Student: How does an antibody grip a small greasy patch ringed by charges? That is the problem at this site on a winged helix-turn-helix domain-containing protein.

Target: MAHFKRLNEKPMVKLILEHLKNGKSITSIEANALWRCRSLSRRICDIEKLGYKVARDNREDVTGQTYTRYSLVADPS

Starting antibody Fv: VH: QVQLVQSGAEVKKPGSSVKVSCKASGGTILYHLVSWVRQAPGQGLEWMGGIVPMLDTINYAQKFQGRVTITADESTSTAYMELSSLRSEDTAVYYCARVWNLVKGSFTIWGQGTMVTVSS VL: DIQMTQSPSTLSASVGDRVTITCRASRDVYRRLAWYQQKPGKAPKLLIYLASSLESGVPSRFSGSGSGTEFTLTISSLQPDDFATYYCQQNREDETWTFGGGTKVEIK

Predicted structure:
Amino acid sequence: MAHFKRLNEKPMVKLILEHLKNGKSITSIEANALWRCRSLSRRICDIEKLGYKVARDNREDVTGQTYTRYSLVADPS
Amino acid sequence: QVQLVQSGAEVKKPGSSVKVSCKASGGTILYHLVSWVRQAPGQGLEWMGGIVPMLDTINYAQKFQGRVTITADESTSTAYMELSSLRSEDTAVYYCARVWNLVKGSFTIWGQGTMVTVSS
Amino acid sequence: DIQMTQSPSTLSASVGDRVTITCRASRDVYRRLAWYQQKPGKAPKLLIYLASSLESGVPSRFSGSGSGTEFTLTISSLQPDDFATYYCQQNREDETWTFGGGTKVEIK
């Protein structure tokens, strides 16, 4: 065994959290394209329950529909 | 208020295993790091390892790697620590402790402790 | 694993004294350091998190400072309730965690 952790598969929450920790933002369309994530907002809620702060940048597309771009907020001390 | 309630004291023979339980009442362990910390009589605190159930992440201190197994049952809000190949040096009080906020990273809630005595 | 060296191991002091305890990490732990108080027969109690933040309900005479590899816990005016053993602990995210060896604060 090369690694200590379980090798079955990474939870969707962990994939999204790693993406955000690398300084990248994410939208629902992007998460679906990257990982087939069907409920990004629920996964963001899970990340917030772990203790991370997530910024929401609410926008409107050309059709007038709203969407949100999520990013991780650095924890100020 | 969330409380961590641990299983009762155990007396074990060298070479055997012990499994200690830690039940969270009044809350969940799903989003929290639950760790095991032991203290031999008259000695300091020793972090053994911990689990974050939501992330499916488990870490062990190098000293205990290969002898300790930490698991969690989210449906019962209970974490477990099993220590194998027991020796007299493993005689200690074993605490579970919970981190509410992973970013904050500090143990705000501790169980009452479980005394494990290893003697022939 | 990151080693934590705590000093002194034992400290004799009188009520009203300013008490300083130090903790040194073998590698950079940034501000990921906590301080705990423990009295005999009881579980540890969190005092300070993130190097300098005071936990709710902890008296303001306790303070923490430092970052990186060197950290200090200070009790500005020692009270009778403060005779106990104190532990530092590094809690770097995605690392194993370690406690310092402890500092027993005794009455002089």
């Amino acid at each position: 065994m090369a690694h200590f952790k379980r090798l079955n598969e990474k939870p969707m929450v962990k994939l999204i959290l790693e993406h955000l920790k690398n300084g990248k933002s994410i939208t629902s369309i992007e998460a679906n394209a990257l990982w087939r994530c069907r409920s990004l907002s629920r996964r963001i809620c899970d990340i917030e329950k772990l203790g991370y702060k997530v910024a929401r940048d609410n926008r409107e597309d050309v059709t007038g529909q709203t969407y949100t771009r999520y990013s991780l907020v650095a924890d100020p001390s | 208020q969330v409380q961590l309630v641990q299983s009762g004291a155990e007396v074990k023979k060298p070479g055997s295993s012990v499994k200690v339980s830690c039940k969270a009442s009044g809350g969940t362990i799903l989003y929290h790091l639950v760790s095991w910390v032991r203290q031999a009589p008259g000695q300091g605190l020793e972090w053994m390892g911990g689990i974050v159930p939501m992330l499916d992440t488990i870490n062990y201190a190098q000293k205990f790697q290969g002898r300790v197994t930490i698991t969690a049952d989210e449906s019962t809000s209970t974490a477990y620590m099993e220590l194998s190949s027991l020796r007299s040096e493993d005689t200690a009080v074993y605490y579970c402790a919970r981190v509410w906020n992973l970013v904050k990273g500090s143990f705000t809630i501790w169980g009452q402790g479980t005394m494990v005595t290893v003697s022939s | 694993d990151i080693q934590m060296t705590q000093s002194p191991s034992t400290l004799s002091a009188s009520v009203g004294d300013r008490v300083t305890i130090t903790c040194r990490a073998s590698r950079d732990v940034y501000r990921r350091l906590a301080w705990y108080q423990q009295k005999p027969g009881k579980a540890p109690k969190l005092l300070i998190y993130l190097a300098s933040s005071l936990e709710s309900g902890v008296p303001s005479r306790f303070s923490g400072s430092g970052s990186g590899t060197e950290f200090t816990l200070t009790i500005s005016s020692l009270q009778p309730d403060d005779f106990a053993t104190y532990y530092c602990q590094q809690n770097r995210e995605d690392e194993t965690w370690t406690f310092g060896g402890g500092t027993k604060v005794e009455i002089k």

Tutor: It has to cover the helical residues V13, L17 and L50 while accommodating K14, K21, D46 and K49, with loop residues P11, G51, Y52 and D75 nearby. Every structure and binding effect here is computed, not measured. Numbering runs sequentially along each chain; antibody residues carry HC or LC, for heavy or light chain, and unlabelled residues are the target's.

Student: The first trial combines HC D56Y, LC R31F and LC E93L. Is affinity likely to rise or fall?

Tutor: It is predicted to fall sharply, with no reliable binding pose. Originally HC D56 touches P11, LC R31 touches S77, and LC E93 pairs with K21 and hydrogen-bonds to Y52. Leucine cannot make those polar bonds, but the blame cannot be divided.

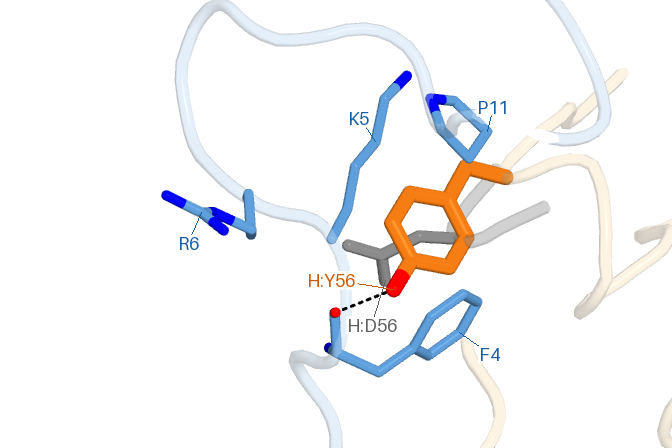
HC D56Y near target F4, K5, R6 and P11, with the old side chain gray, the new one orange and the target blue. The close-ups each come from a single predicted structure, whose polar contacts are dashed; some don't hold up in repeat predictions, and the text doesn't count them.

Student: With HC Y31P, is binding diminished?

Tutor: Yes, the prediction is weaker. This CDR-H1 tyrosine hydrogen-bonds to D46 and lies against D46, K49 and L50. Proline, short and without a hydroxyl, only grazes L50.

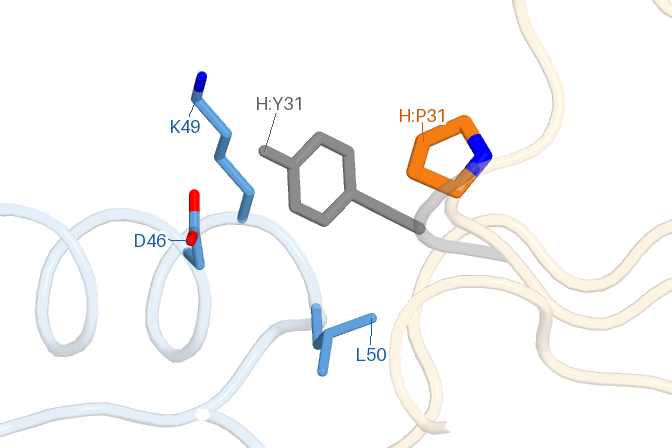
HC Y31P beside target D46, K49 and L50.

Student: Does HC M54I strengthen or weaken the complex?

Tutor: It strengthens the modelled complex and becomes the baseline. In CDR-H2, isoleucine meets V13, D46 and L50 just as methionine does, while HC Y31 loses touch with L50. The contacts don't explain the gain; perhaps a stiffer, branched side chain settles more readily onto the helices.

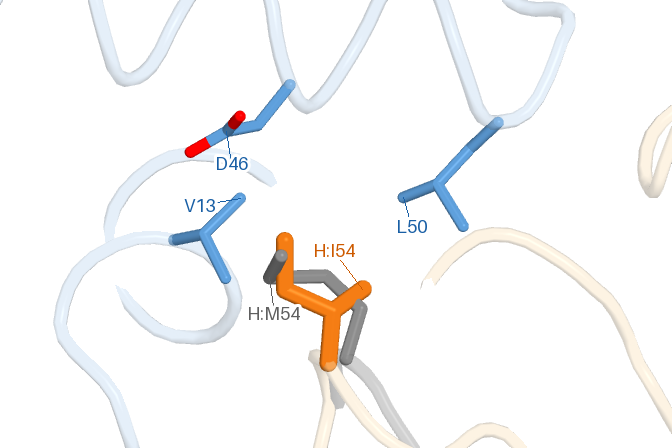
HC M54I among target V13, D46 and L50.

Student: Take HC Y31K, LC R32I and LC E93Q. Do they gain or lose affinity?

Tutor: They are predicted to lose a great deal, and no trustworthy pose emerges. LC R32 has no stable contact to lose, but the HC Y31 ring and the LC E93 charge facing K21 both disappear. Either could matter.

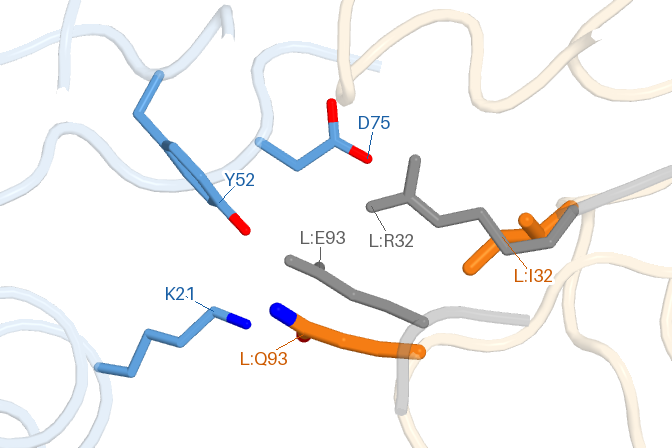
LC E93Q and LC R32I, overlaid on the earlier pose, near target K21, Y52 and D75.

Student: With HC I54K, HC D56N and HC L102F, does binding diminish?

Tutor: Greatly, by prediction, and the pose is uncertain. In the baseline, HC D56 touches P11, and HC L102 in CDR-H3 rests on L50 and bonds to its backbone. Putting lysine's charge where HC I54 covers V13 and L50 is a plausible cost, though not an isolated one.

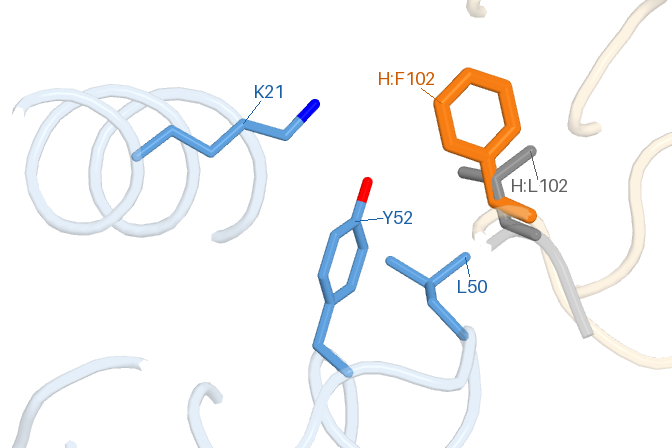
HC L102F, overlaid on the earlier pose, with target K21, L50 and Y52.

Student: Does HC Y31D make the complex stronger or weaker?

Tutor: Much weaker in the model. Aspartate keeps contact with K49 but loses D46, and a baseline hydrogen bond from HC T57 to K14 also goes. Like proline, it lacks tyrosine's reach, and repulsion from D46 may add to the cost.

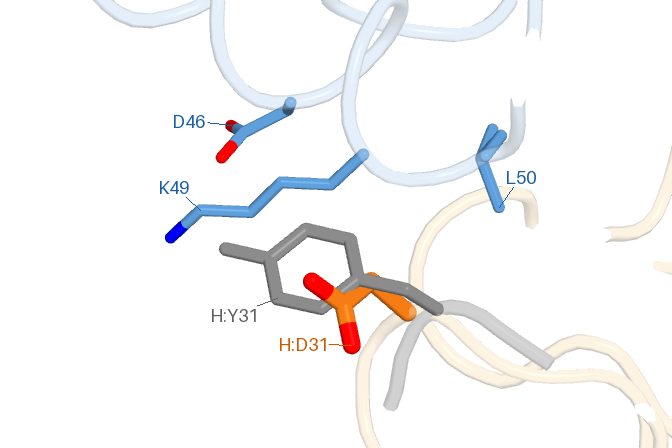
HC Y31D beside target D46, K49 and L50.

Student: Are HC D56L, HC T57Y and LC E93M likely to gain or lose affinity?

Tutor: A large loss is expected. HC L56 still touches P11, but HC Y57 gives up the K14 hydrogen bond. LC M93 stays against Y52 without bonding to it or to K21. The lost polar bonds may together account for the drop.

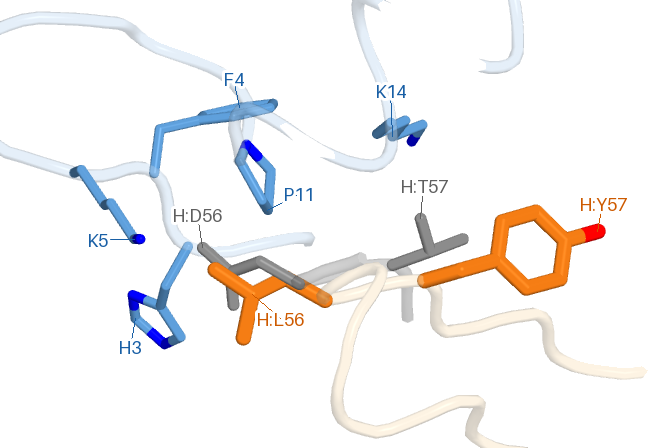
HC D56L and HC T57Y near target F4, K5, P11 and K14.

Student: In the HC L55G variant, is binding diminished?

Tutor: Yes, severely in the prediction, leaving no dependable pose. This leucine spans V13, K14, L17 and L50. Glycine removes that nonpolar cover and loosens the loop, which suggests the leucine is an anchor.

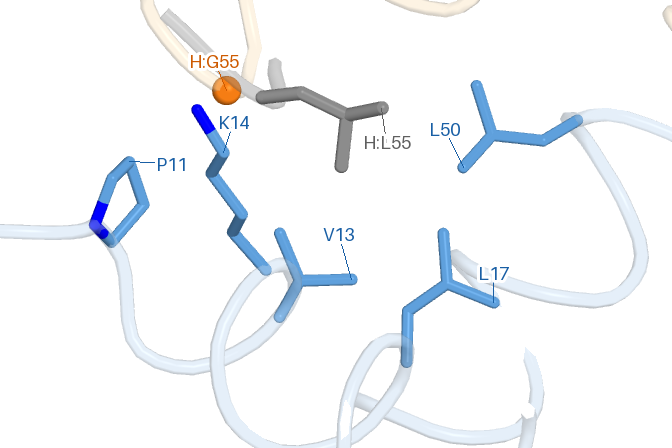
HC L55G, overlaid on the earlier pose, with target V13, K14, L17 and L50.

Student: Do HC L55V, HC D56Y and HC V103I strengthen or weaken the complex?

Tutor: They weaken the computed complex greatly. HC V55 keeps V13 and K14 but no longer reaches L17 or L50. HC Y56 only brushes P11, while HC I103 retains G51 and Y52. Valine's short reach is a likely contributor, consistent with the glycine result.

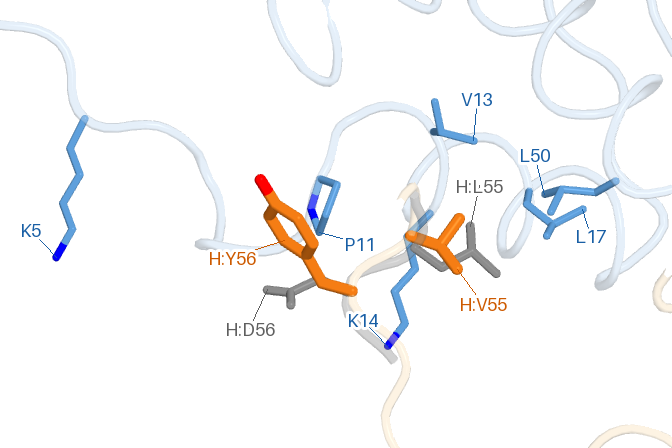
HC L55V and HC D56Y near target P11, V13, K14, L17 and L50.

Student: What about HC V99T, LC R32K and LC D94Y: affinity gained or lost?

Tutor: Gained, by prediction, so all three enter the baseline. LC K32 forms a salt bridge with D75 that arginine lacked. LC Y94 packs against K21, replacing aspartate's salt bridge, and HC position 99 stays off the target. HC Y31 also regains L50, and LC R31 regains S77. The new charge pair may help, but the credit is shared.

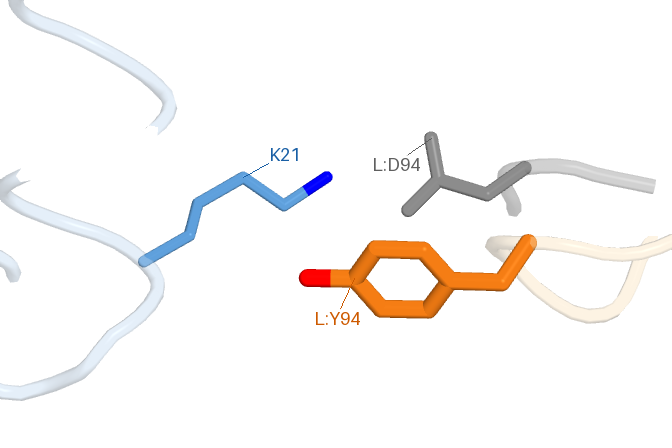
LC D94Y beside target K21.

Student: With HC T57I, HC L102F and LC Y94Q, is binding diminished?

Tutor: Yes, in the model. HC I57 has no hydroxyl to bond with K14, HC F102 keeps the L50 backbone bond but loses Y52, and LC Q94 scarcely reaches K21. HC N101 and HC V103 gain contact with L50, which apparently fails to offset these losses, along with HC Y31 leaving L50 and HC L55 leaving V13.

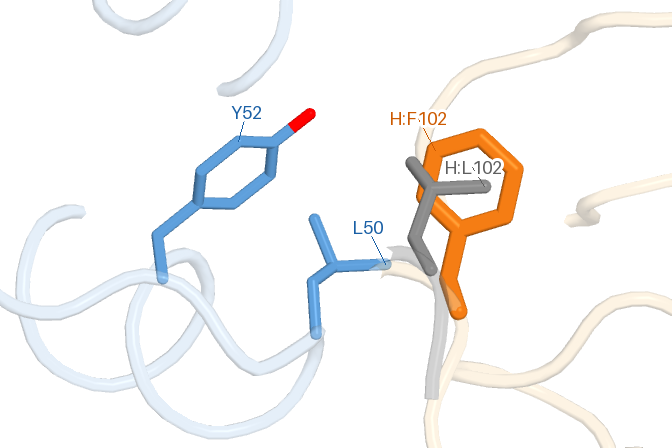
HC L102F beside target L50 and Y52.

Student: Do HC T28S, HC K104R and LC W97S strengthen or weaken the complex?

Tutor: They strengthen it in the prediction and are carried forward. None of these positions steadily touches the target before or after, so the effect is presumably indirect. HC N101 now meets L50, HC V103 bonds to the L50 backbone, and LC Y94 moves from K21 to Y52. LC R31 leaves S77, and LC E93 loses its K21 salt bridge, so that bridge appears dispensable here.

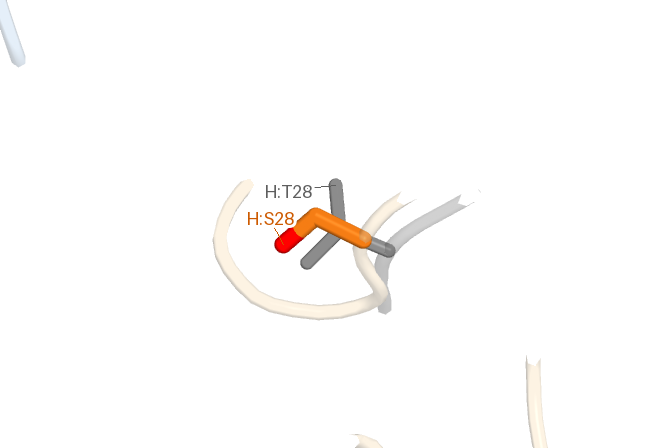
HC T28S, with no target residue close enough to be drawn.

Student: Would HC Y31N, HC D56N and LC Y94F gain or lose affinity?

Tutor: The predicted loss is large. HC N31 keeps K49 but gives up D46 and L50. HC N56 still touches P11, LC F94 only skims K21 and Y52, and the HC V103 backbone bond disappears. Shortening HC position 31 is again a suspect.

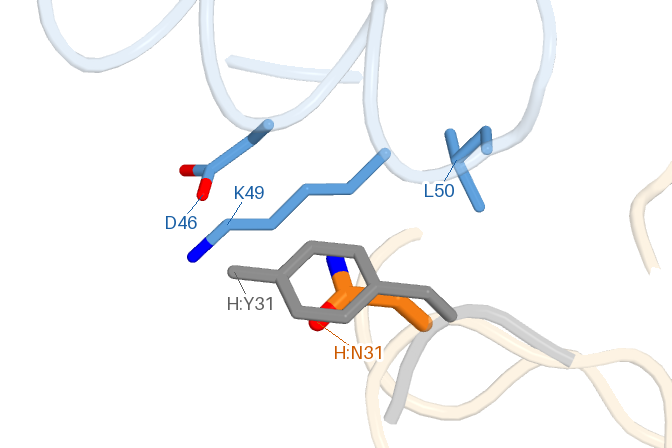
HC Y31N beside target D46, K49 and L50.

Student: With HC L55Y, HC V103S and LC Y94I, is binding diminished?

Tutor: Yes, the model predicts a steep drop and cannot settle on a pose. Tyrosine may be too bulky for the place HC L55 fills, while the other substitutions shrink side chains lying against Y52. Their separate effects are unknown.

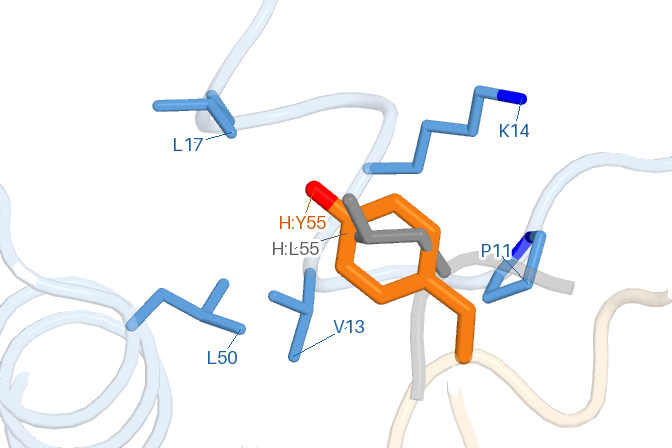
HC L55Y, overlaid on the earlier pose, with target V13, K14, L17 and L50.

Student: Do HC Y31Q, HC N101L and HC V103L leave the complex stronger or weaker?

Tutor: Far weaker, as computed. HC Q31 preserves the D46 hydrogen bond but packs only against K49. HC L101 shifts from L50 to G51, HC L103 keeps G51 and Y52 but loses the L50 backbone bond, and LC Y94 leaves Y52. All three substituted positions let go of L50, which may outweigh the preserved bond.

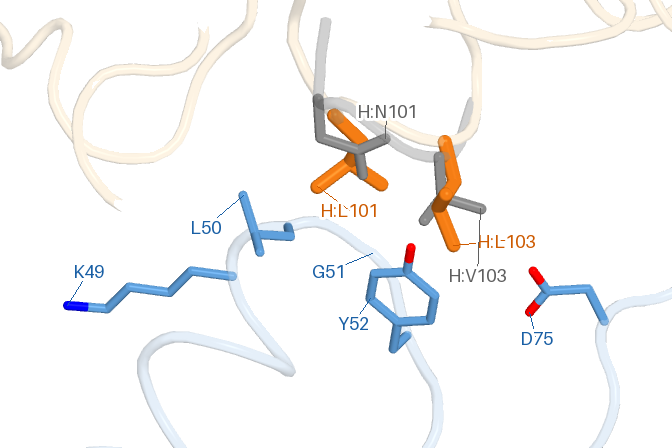
HC V103L and HC N101L near target K49, L50, G51, Y52 and D75.

Student: Is HC T108D likely to gain or lose affinity?

Tutor: Likely neither; predicted affinity roughly holds, and the baseline stays. Neither side chain steadily contacts the target. HC L102 gains Y52 and LC R31 gains S77, while HC I54 loses V13, and HC N101 and HC V103 lose L50. These shifts may cancel.

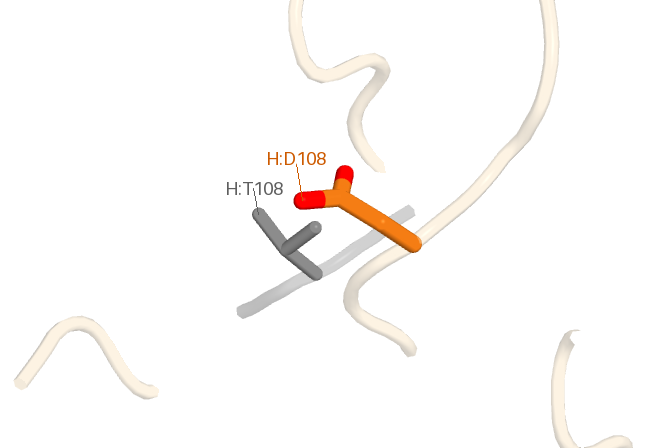
HC T108D, with no target residue near enough to be shown.

Student: Which design comes out best?

Tutor: The one carrying HC T28S, HC M54I, HC V99T, HC K104R, LC R32K, LC D94Y and LC W97S. It is predicted to bind far better than the start, with a confidently modelled interface.

Final design: VH: QVQLVQSGAEVKKPGSSVKVSCKASGGSILYHLVSWVRQAPGQGLEWMGGIVPILDTINYAQKFQGRVTITADESTSTAYMELSSLRSEDTAVYYCARTWNLVRGSFTIWGQGTMVTVSS VL: DIQMTQSPSTLSASVGDRVTITCRASRDVYRKLAWYQQKPGKAPKLLIYLASSLESGVPSRFSGSGSGTEFTLTISSLQPDDFATYYCQQNREYETSTFGGGTKVEIK

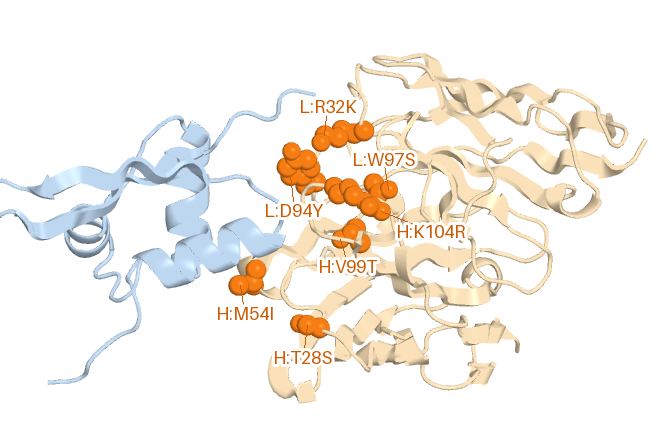
The whole final complex, with the target pale blue, the antibody pale orange and side chains that differ from the start as orange spheres.

Student: So what does this target want from a binder?

Tutor: The predictions favor close nonpolar cover of the helical patch, with HC I54 over V13 and L50, and HC L55 reaching L17 as well. They favor tyrosine at HC position 31, whose ring lies along K49 and L50 while it hydrogen-bonds to D46. HC L102 and HC V103 bond to the L50 backbone in the best design, with HC N101 packed alongside.

At the rim, the favored design places the HC T57 hydroxyl by K14, the LC K32 charge by D75 and the LC Y94 ring on Y52, though no trial tests these singly. The clearest things to avoid are stripping the side chain from HC L55 and replacing HC Y31 with a short or acidic residue. With less certainty, the predictions also discourage charge at HC position 54 and swapping polar rim residues for greasy ones.